Researcher: The target is a glyoxalase-like domain-containing protein from Actinomycetes, possibly one domain of it: MHRILLREVIVDVPSAALDASRRFWAEALAASPRVVGDAGEFTSLDDAAALPHVAVQDVGTTPARYHLDLESDDVDAEVARLVRLGGTEVCRGDGLVVVADPAGLLLCVLPPESDEFATRSRAVE

The starting design is a 63-residue minibinder: GTIVVTVNVPREDVGKALNELMEEYGLTIRDFLHAQMVDNTIIATFRDKDGQEYEFHFELVPN

Structure prediction before any mutation:
């Protein structure tokens, strides 16, 4: 038994669209943008009008997409569970595991980073 | 050019196979760009710090 929380939706945008997308999503969600990451590649949308946290990520020349971040207190157990459900482990490193759902949609499974994990996570088998 | 490697693997072995390729080419999660599923193939794309791109194609086989 371990705990999970779908914590974040990440808007992945090519560098050329970063400023416009950052502004769009901050205003759309009434949020306060805050640039984070070692290279400033993430923009956290603080206090957004959203249930999950939302961030914008600079993905260089890669086409725009979305991915999800799932927090778990046992990343390996959660990845095994997702694989049993039809997901595919794609790659891993630095405590993070990228998983594809059966349709090829990506999520990252990572250790808890949010204050909400303790109060909003759910136990799964 | 892009380095392309194709491997036939069961779905549950994709992660292990990709980890072995990442070790072979000196790649880490920071080099990961994206993955997608096209038909019965998972394609994972990387770019290292020198700008070299890699496509790892995992053609899924039945268990």
């Amino acid at each position: 038994m371990h705990r999970i929380l779908l914590r974040e939706v990440i808007v992945d945008v090519p560098s050329a669209a970063l400023d416009a997308s950052r502004r769009f999503w901050a205003e759309a969600l009434a949020a306060s943008p805050r640039v984070v990451g070692d290279a400033g590649e993430f923009t956290s949308l603080d206090d957004a009008a959203a249930l999950p946290h939302v961030a914008v990520q600079d993905v260089g020349t890669t086409p725009a997409r979305y991915h999800l971040d799932l927090e778990s207190d046992d990343v390996d157990a959660e990845v095994a569970r997702l694989v049993r459900l039809g997901g595919t482990e794609v790659c891993r490193g630095d405590g993070l595991v990228v998983v594809a759902d059966p349709a090829g949609l990506l999520l990252c499974v990572l250790p808890p980073e949010s204050d909400e994990f303790a109060t909003r996570s759910r136990a799964v088998e | 050019g892009t380095i392309v490697v194709t491997v036939n693997v069961p779905r549950e072995d994709v992660g292990k196979a990709l980890n072995e390729l990442m070790e072979e080419y000196g790649l880490t999660i920071r080099d990961f760009l994206h993955a997608q599923m096209v038909d019965n193939t998972i394609i994972a794309t990387f770019r290292d710090k020198d700008g070299q791109e890699y496509e790892f194609h995992f053609e899924l086989v039945p268990n």

Where do they meet?

Modeller: Mainly along the target strand from Thr88 to Gly93. The binder's first helix lies against it, with binder Gly15 making a backbone hydrogen bond to target Glu89. The following binder loop covers target Val90 and Cys91, and the binder's second strand passes target Arg65. All structures and outcomes here are computed, and none has been measured.

Researcher: Taking the start as the reference, what about E12D+R30E+I42L? Binder Glu12 grazes target Val83, binder Arg30 forms a salt bridge with target Asp94, and binder Ile42 rests on target Thr88.

Modeller: This candidate is predicted to be neutral, so the reference stays. Binder Asp12 still grazes target Val83, Glu30 faces the like charge of target Asp94, and Leu42 adds contact with target Val90. Extra packing may offset repulsion, or neither may matter much.

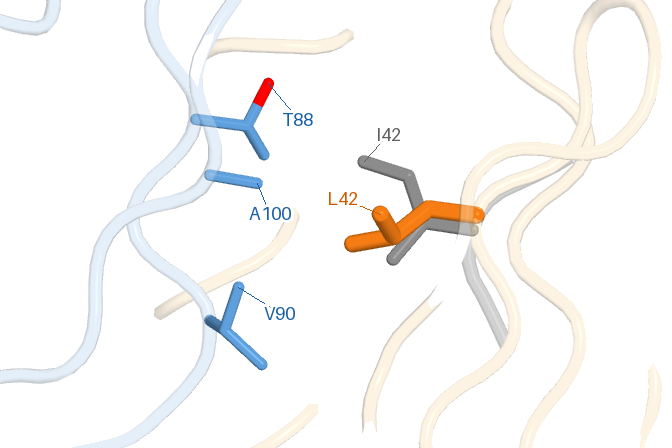
I42L near target Thr88, Val90 and Ala100, with the old side chain gray, the new one orange and target residues blue. In every panel, a dashed line is a polar contact in that particular model; the text counts only contacts that most of the models share.

Researcher: And L18S+I29Y? Binder Leu18, in the helix, touches target Val90 and Cys91; binder Ile29, in the loop, covers target Cys91 to Gly93 and Leu96.

Modeller: The pair is predicted to be beneficial and becomes the reference. Binder Ser18 hydrogen-bonds to the target's Val90 backbone, Tyr29 lies against target Gly93 and Asp94, and binder Met22 now reaches target Cys91. A smaller residue at 18 may let the helix settle closer, though neither edit is isolated.

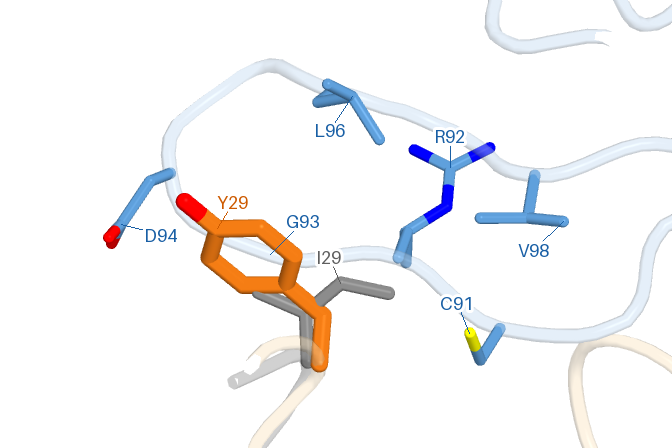
I29Y beside target Cys91 to Asp94.

Researcher: What of R11H+M37Y? Binder Arg11, in the helix, hydrogen-bonds to the backbone of target Val83 and Gly87. Binder Met37, on the second strand, skims target Pro102 to Gly104.

Modeller: It is predicted to be strongly deleterious, and no reliable binding arrangement emerges. Histidine probably lacks the reach for arginine's hydrogen bonds, but the tyrosine could contribute too.

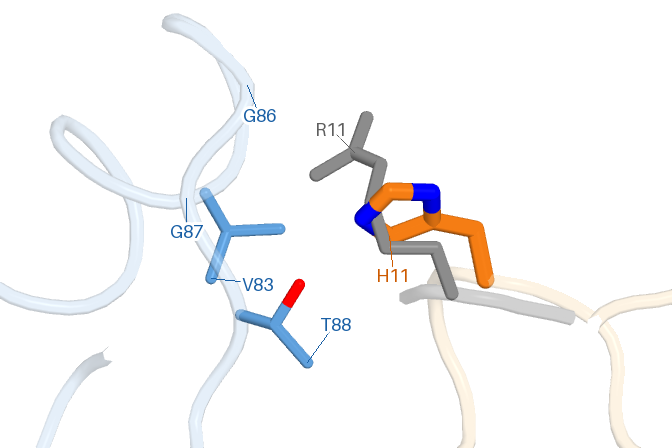
R11H laid onto the reference's pose, near target Val83, Gly87 and Thr88.

Researcher: How about F32Y+F46Y+R47N? Binder loop residue Phe32 sits among target Val90, Cys91, Val98 and Leu106. On the binder's third strand, Phe46 touches target Cys91 and Arg47 grazes target Thr61.

Modeller: Together they are predicted to be strongly deleterious. The binder cannot be placed with confidence, but burying new hydroxyls against a nonpolar patch is a plausible cost.

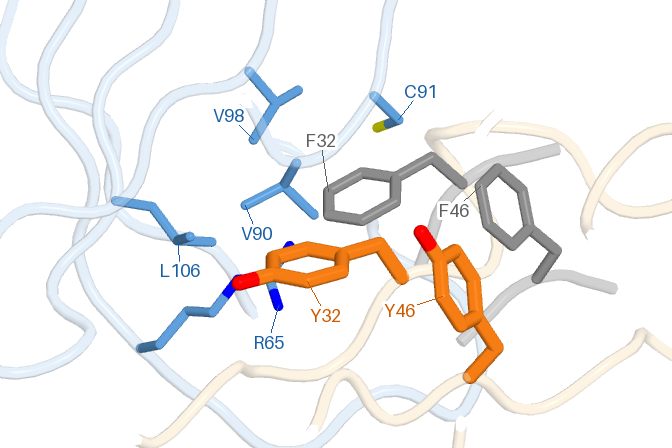
F32Y+F46Y near target Val90, Cys91, Val98 and Leu106.

Researcher: And F32Y+R47M, changing two of those same contacts?

Modeller: That is predicted to be deleterious, again with an uncertain placement. The shared tyrosine suggests the patch disfavors a hydroxyl, although both candidates also remove binder Arg47.

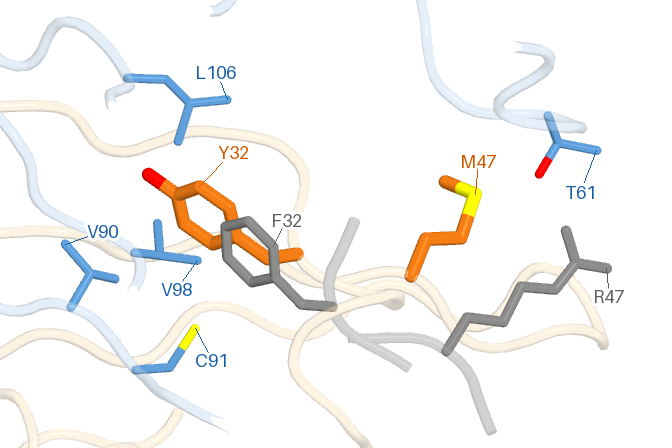
F32Y+R47M with target Thr61, Val90, Val98 and Leu106.

Researcher: What about H34S+M37W on the second strand? Binder His34 touches target Thr62, and Met37 skims the target loop around Ala103.

Modeller: This one is predicted to be deleterious. Binder Ser34 still touches target Thr62 and Trp37 rests on target Ala103, so the contacts offer no clear explanation.

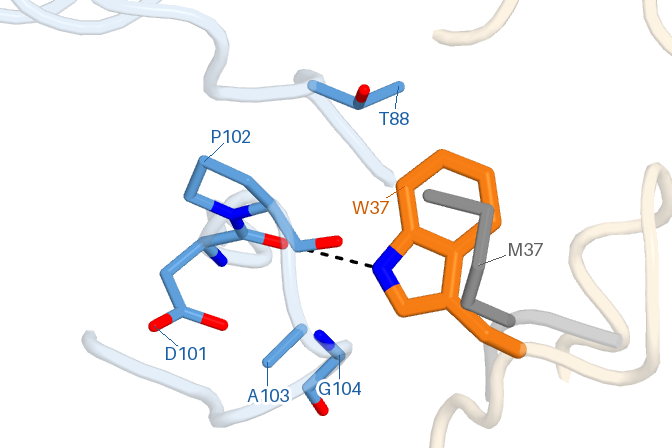
M37W beside target Asp101 to Gly104.

Researcher: And S18F+R30H? Binder Ser18 bonds to the target's Val90 backbone, and Arg30 pairs with target Asp94.

Modeller: The combination is predicted to be strongly deleterious, leaving no dependable pose. A rigid phenyl ring may crowd the helix where leucine could fit, though the histidine's share is unknown.

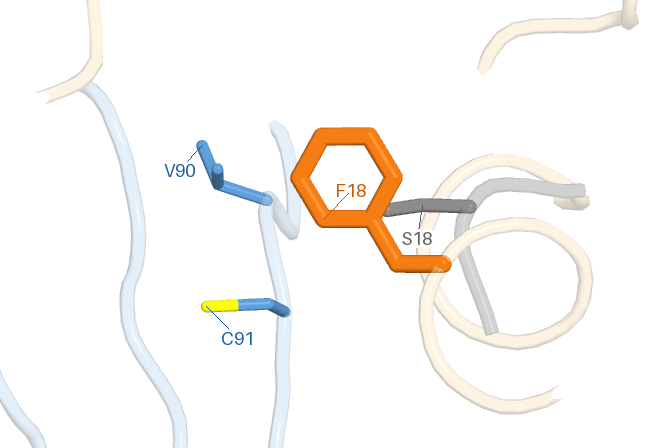
S18F beside target Val90 and Cys91.

Researcher: What does H34D+I42L do? Binder His34 contacts target Thr62, and Ile42 contacts target Thr88.

Modeller: It is predicted to be beneficial, and both edits enter the reference. Binder Asp34 forms a salt bridge with target Arg65, while Leu42 stays on target Thr88. The new charge pair is the likelier cause, but leucine may help.

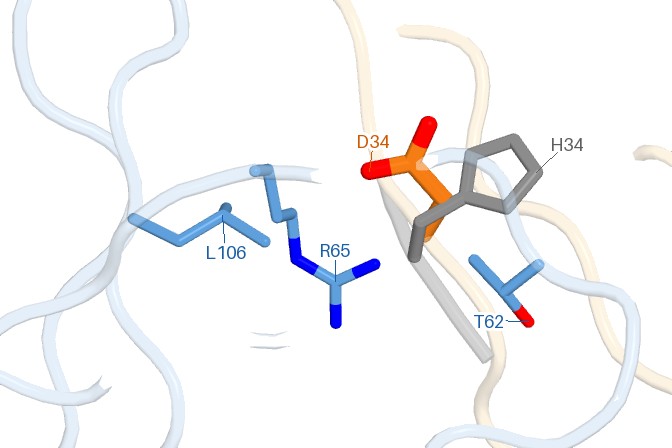
H34D near target Thr62, Arg65 and Leu106.

Researcher: Then F32W+L42M? Binder Phe32 occupies the nonpolar patch, and Leu42 lies on target Thr88.

Modeller: These are predicted to be deleterious. Both new side chains keep the same partners, but binder Tyr29 trades target Arg92 and Asp94 for Val98, and binder Asn19 meets target Arg92. The bulkier tryptophan may displace the loop.

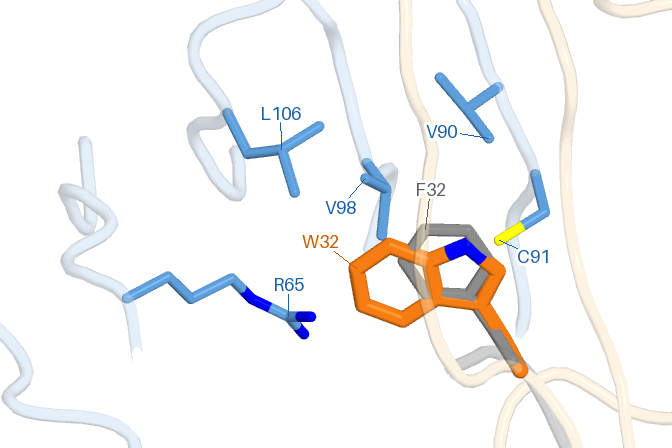
F32W among target Val90, Cys91, Val98 and Leu106.

Researcher: And L33H+L42Y? Binder Leu33 hydrogen-bonds through its backbone to target Arg65; Leu42 touches target Thr88.

Modeller: The candidate is predicted to be strongly deleterious. Binder His33 bonds to target Thr62 instead, Tyr42 to target Thr88 and the Asp101 backbone, and binder Asn19 to target Glu89 and the Arg92 backbone. These hydrogen bonds may not repay the cost of stripping water from polar groups.

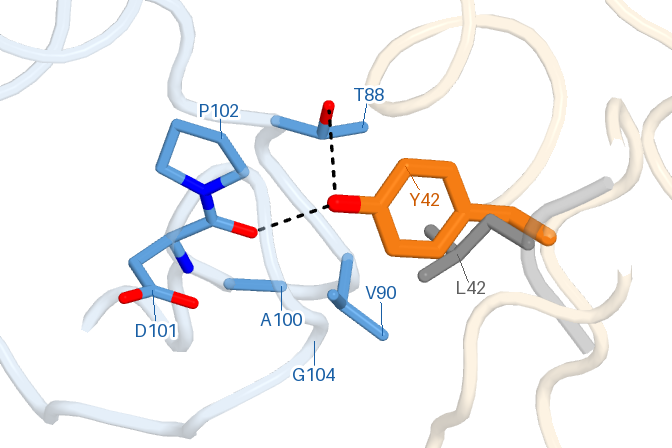
L42Y near target Thr88, Ala100 and Asp101.

Researcher: How about D34E+A35V+L42K? In the binder, Asp34 pairs with target Arg65, Ala35 touches target Val90, and Leu42 touches target Thr88.

Modeller: This set is predicted to be strongly deleterious. Binder Glu34 only grazes target Arg65, while Val35 and Lys42 keep their positions' partners. The salt bridge may need aspartate's length as well as its charge, and partly burying lysine could also cost.

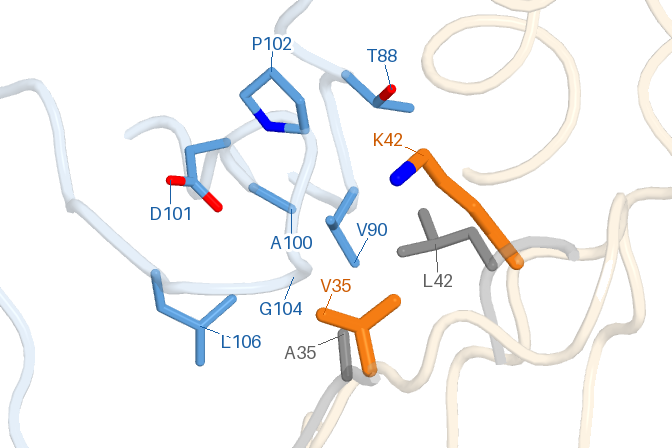
A35V+L42K near target Thr88, Val90 and Leu106.

Researcher: What of G15H+N19E+D34Y? Binder Gly15 bonds to target Glu89, Asn19 brushes target Glu89, Cys91 and Arg92, and Asp34 pairs with target Arg65.

Modeller: It is predicted to be deleterious. Binder His15 touches target Glu89 without the backbone bond, Glu19 has no steady partner, and Tyr34 hydrogen-bonds to target Arg65. Binder Leu33 and Arg47 lose their hydrogen bonds. Gains elsewhere, including binder Arg30 pairing with target Asp38, apparently fail to compensate.

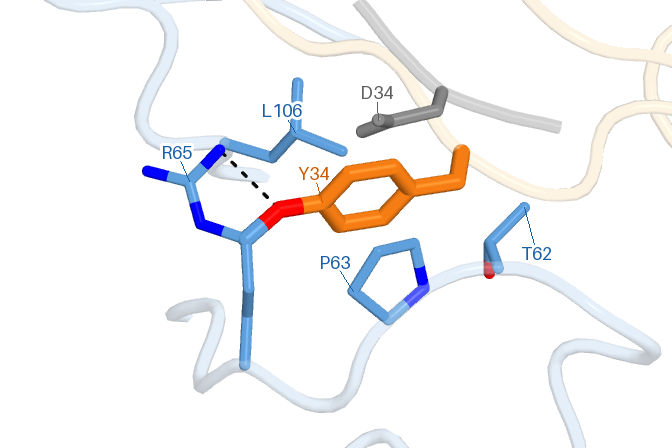
D34Y beside target Thr62, Arg65 and Leu106.

Researcher: And S18A+N19A+Y29V? Binder Ser18 bonds to the target's Val90 backbone, Asn19 brushes that strand, and Tyr29 covers target Arg92 to Asp94, hydrogen-bonding to the last.

Modeller: The trio is predicted to be strongly beneficial and becomes the reference. Binder Ala18 just reaches target Val90, Ala19 has no lasting contact, and Val29 keeps tyrosine's packing without its hydrogen bond. Contacts alone don't explain the gain. Alanine may stabilize the helix, and compact valine may fit the loop better.

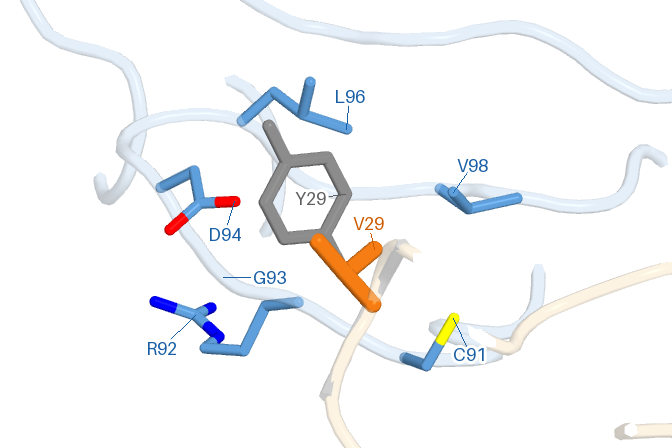
Y29V beside target Arg92, Gly93 and Asp94.

Researcher: What about V14A+A19R+D34S? Binder Val14, in the helix, rests on target Thr88, Ala19 has no steady partner, and Asp34 pairs with target Arg65.

Modeller: That is predicted to be strongly deleterious. Binder Ala14 makes only slight contact, Ser34 leaves target Arg65, and binder Gly15 loses its backbone bond. Binder Arg19 pairs with target Glu89 but sits near the positive target Arg92. The lost anchors probably outweigh this mixed gain.

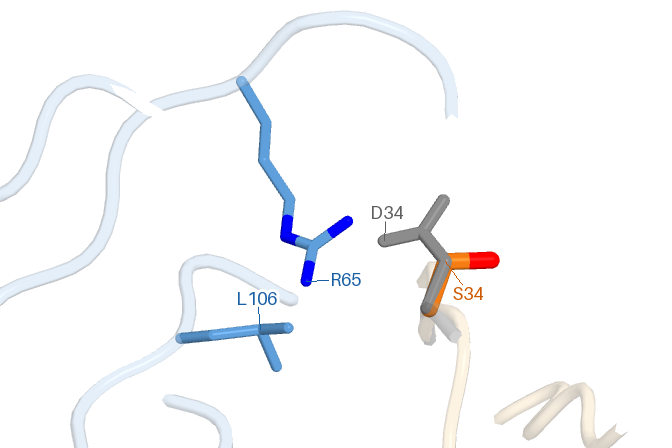
D34S near target Arg65 and Leu106.

Researcher: And R11T+G15H? Binder Arg11 bonds to the backbone of target Val83 and Gly87, and Gly15 to that of target Glu89.

Modeller: Together they are predicted to be strongly deleterious. Binder Thr11 and His15 touch target Thr88 and Glu89, respectively, but those hydrogen bonds vanish, and binder Phe32 and Ala35 leave target Val90. A side chain replacing glycine may push the helix away, while threonine lacks arginine's reach.

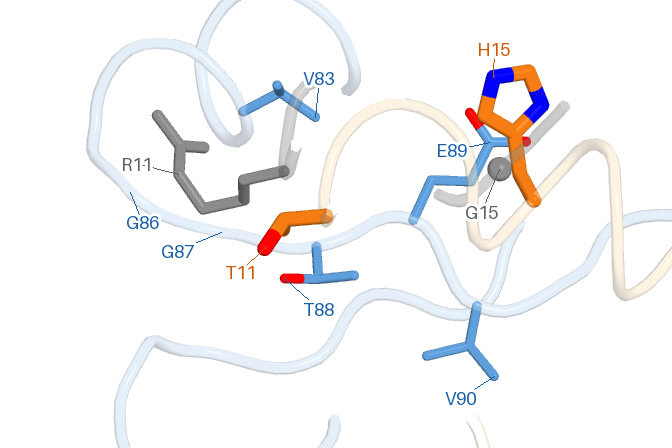
R11T+G15H near target Val83 and Gly86 to Val90.

Researcher: How does P10K+A18S+V29I fare? Binder Pro10, just before the helix, has no steady contact, Ala18 grazes target Val90, and Val29 covers target Arg92 to Asp94.

Modeller: It is predicted to be deleterious. Binder Lys10 finds no partner, Ser18 regains its bond to target Val90, and Ile29 adds target Cys91 and Leu96, while binder Glu12 leaves target Val83. The cause is unclear; losing proline and alanine might loosen the binder's own structure.

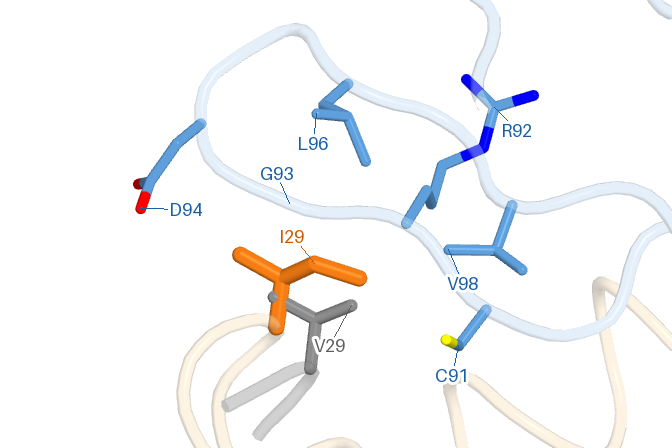
V29I beside target Cys91 to Asp94 and Leu96.

Researcher: And V29Y+D34S? Binder Val29 lies on target Arg92 to Asp94, and Asp34 pairs with target Arg65.

Modeller: The pair is predicted to be strongly deleterious. Binder Tyr29 covers the same residues, but Ser34 hardly reaches target Arg65. The missing salt bridge is a likely cost, perhaps alongside tyrosine's bulk.

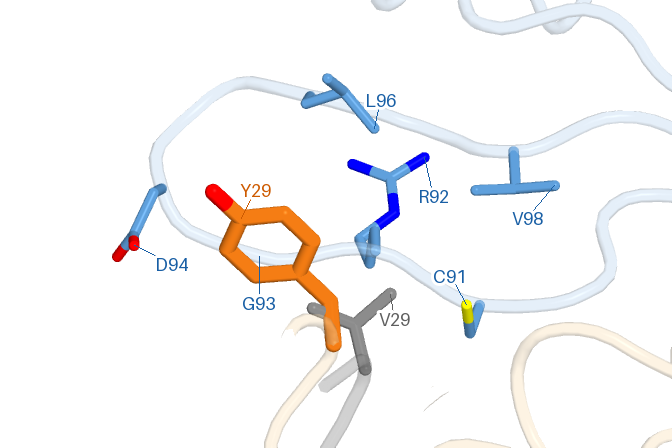
V29Y near target Arg92, Gly93 and Asp94.

Researcher: What of E12D+R30V? Binder Glu12 rests on target Val83, and Arg30 pairs with target Asp94.

Modeller: This candidate is predicted to be strongly deleterious. Both new residues only brush those partners. Yet E12D+R30E+I42L also removes the salt bridge and is predicted to be neutral, so the cost may depend on the surrounding design, or on branched valine straining the loop.

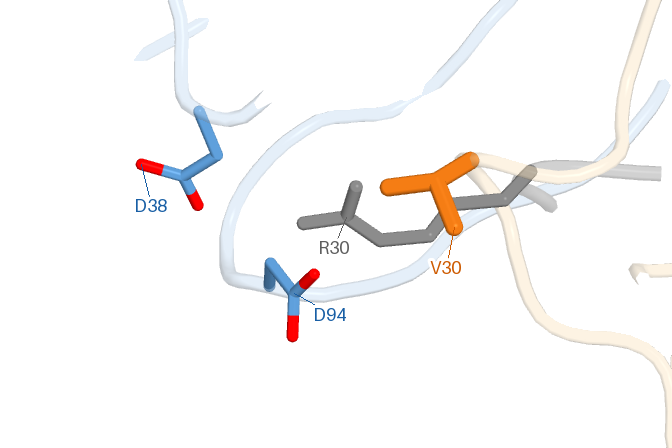
R30V with target Asp38 and Asp94.

Researcher: And E12I+D34F? Binder Glu12 touches target Val83, and Asp34 pairs with target Arg65.

Modeller: They are predicted to be strongly deleterious. Binder Ile12 keeps its contact, and Phe34 lies against target Thr62 and Arg65. Aromatic packing seems a poor substitute for the charge pair.

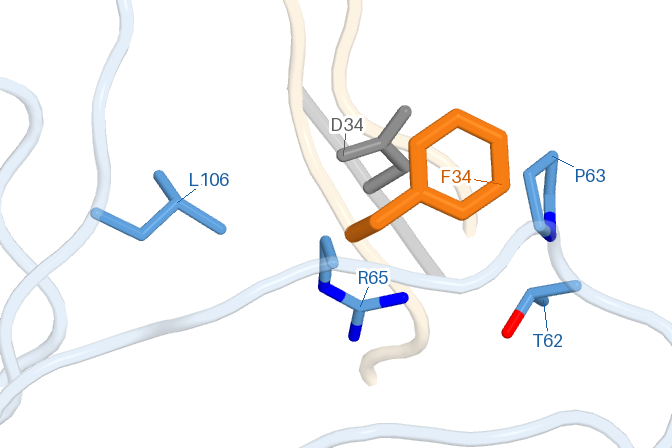
D34F beside target Thr62, Arg65 and Leu106.

Researcher: Which design ranks highest overall?

Modeller: The reference established by S18A+N19A+Y29V, which is predicted to bind far better than the start. Its net edits are L18A+N19A+I29V+H34D+I42L, giving: GTIVVTVNVPREDVGKAAAELMEEYGLTVRDFLDAQMVDNTLIATFRDKDGQEYEFHFELVPN

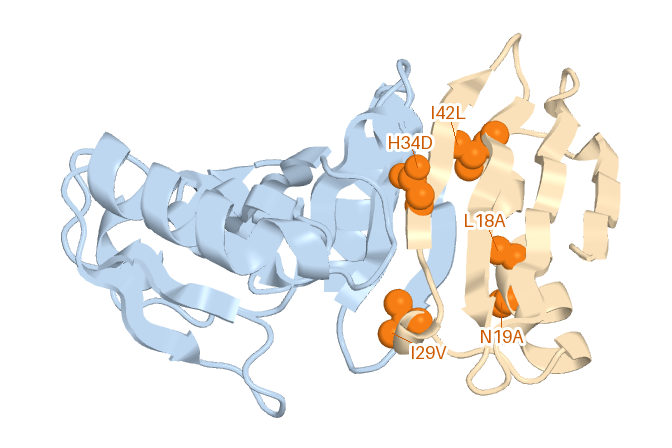
The final complex, target pale blue and binder pale orange, with side chains that differ from the start as orange spheres.

Researcher: What does this target want from a binder?

Modeller: Every candidate combines edits, so individual preferences are inferences. In the binder's helix, the predictions favor a long Arg11 reaching the backbone of target Val83 and Gly87, Val14 against target Thr88, Gly15 leaving room for a backbone bond to target Glu89, and alanines at 18 and 19.

Beyond the helix, they favor a compact binder Val29, Phe32 on the nonpolar patch around target Val90, and a short, acidic Asp34 facing target Arg65. Binder Ala35, Leu42 and Phe46 supply supporting nonpolar contact. The case for binder Arg30 pairing with target Asp94 is mixed.

They disfavor bulk at binder positions 15 and 18, a hydroxyl or larger ring at 32, replacing aspartate at 34, and tyrosine or lysine at 42. Extra contacts alone are a poor guide: the predictions favor small side chains that leave the main anchors undisturbed.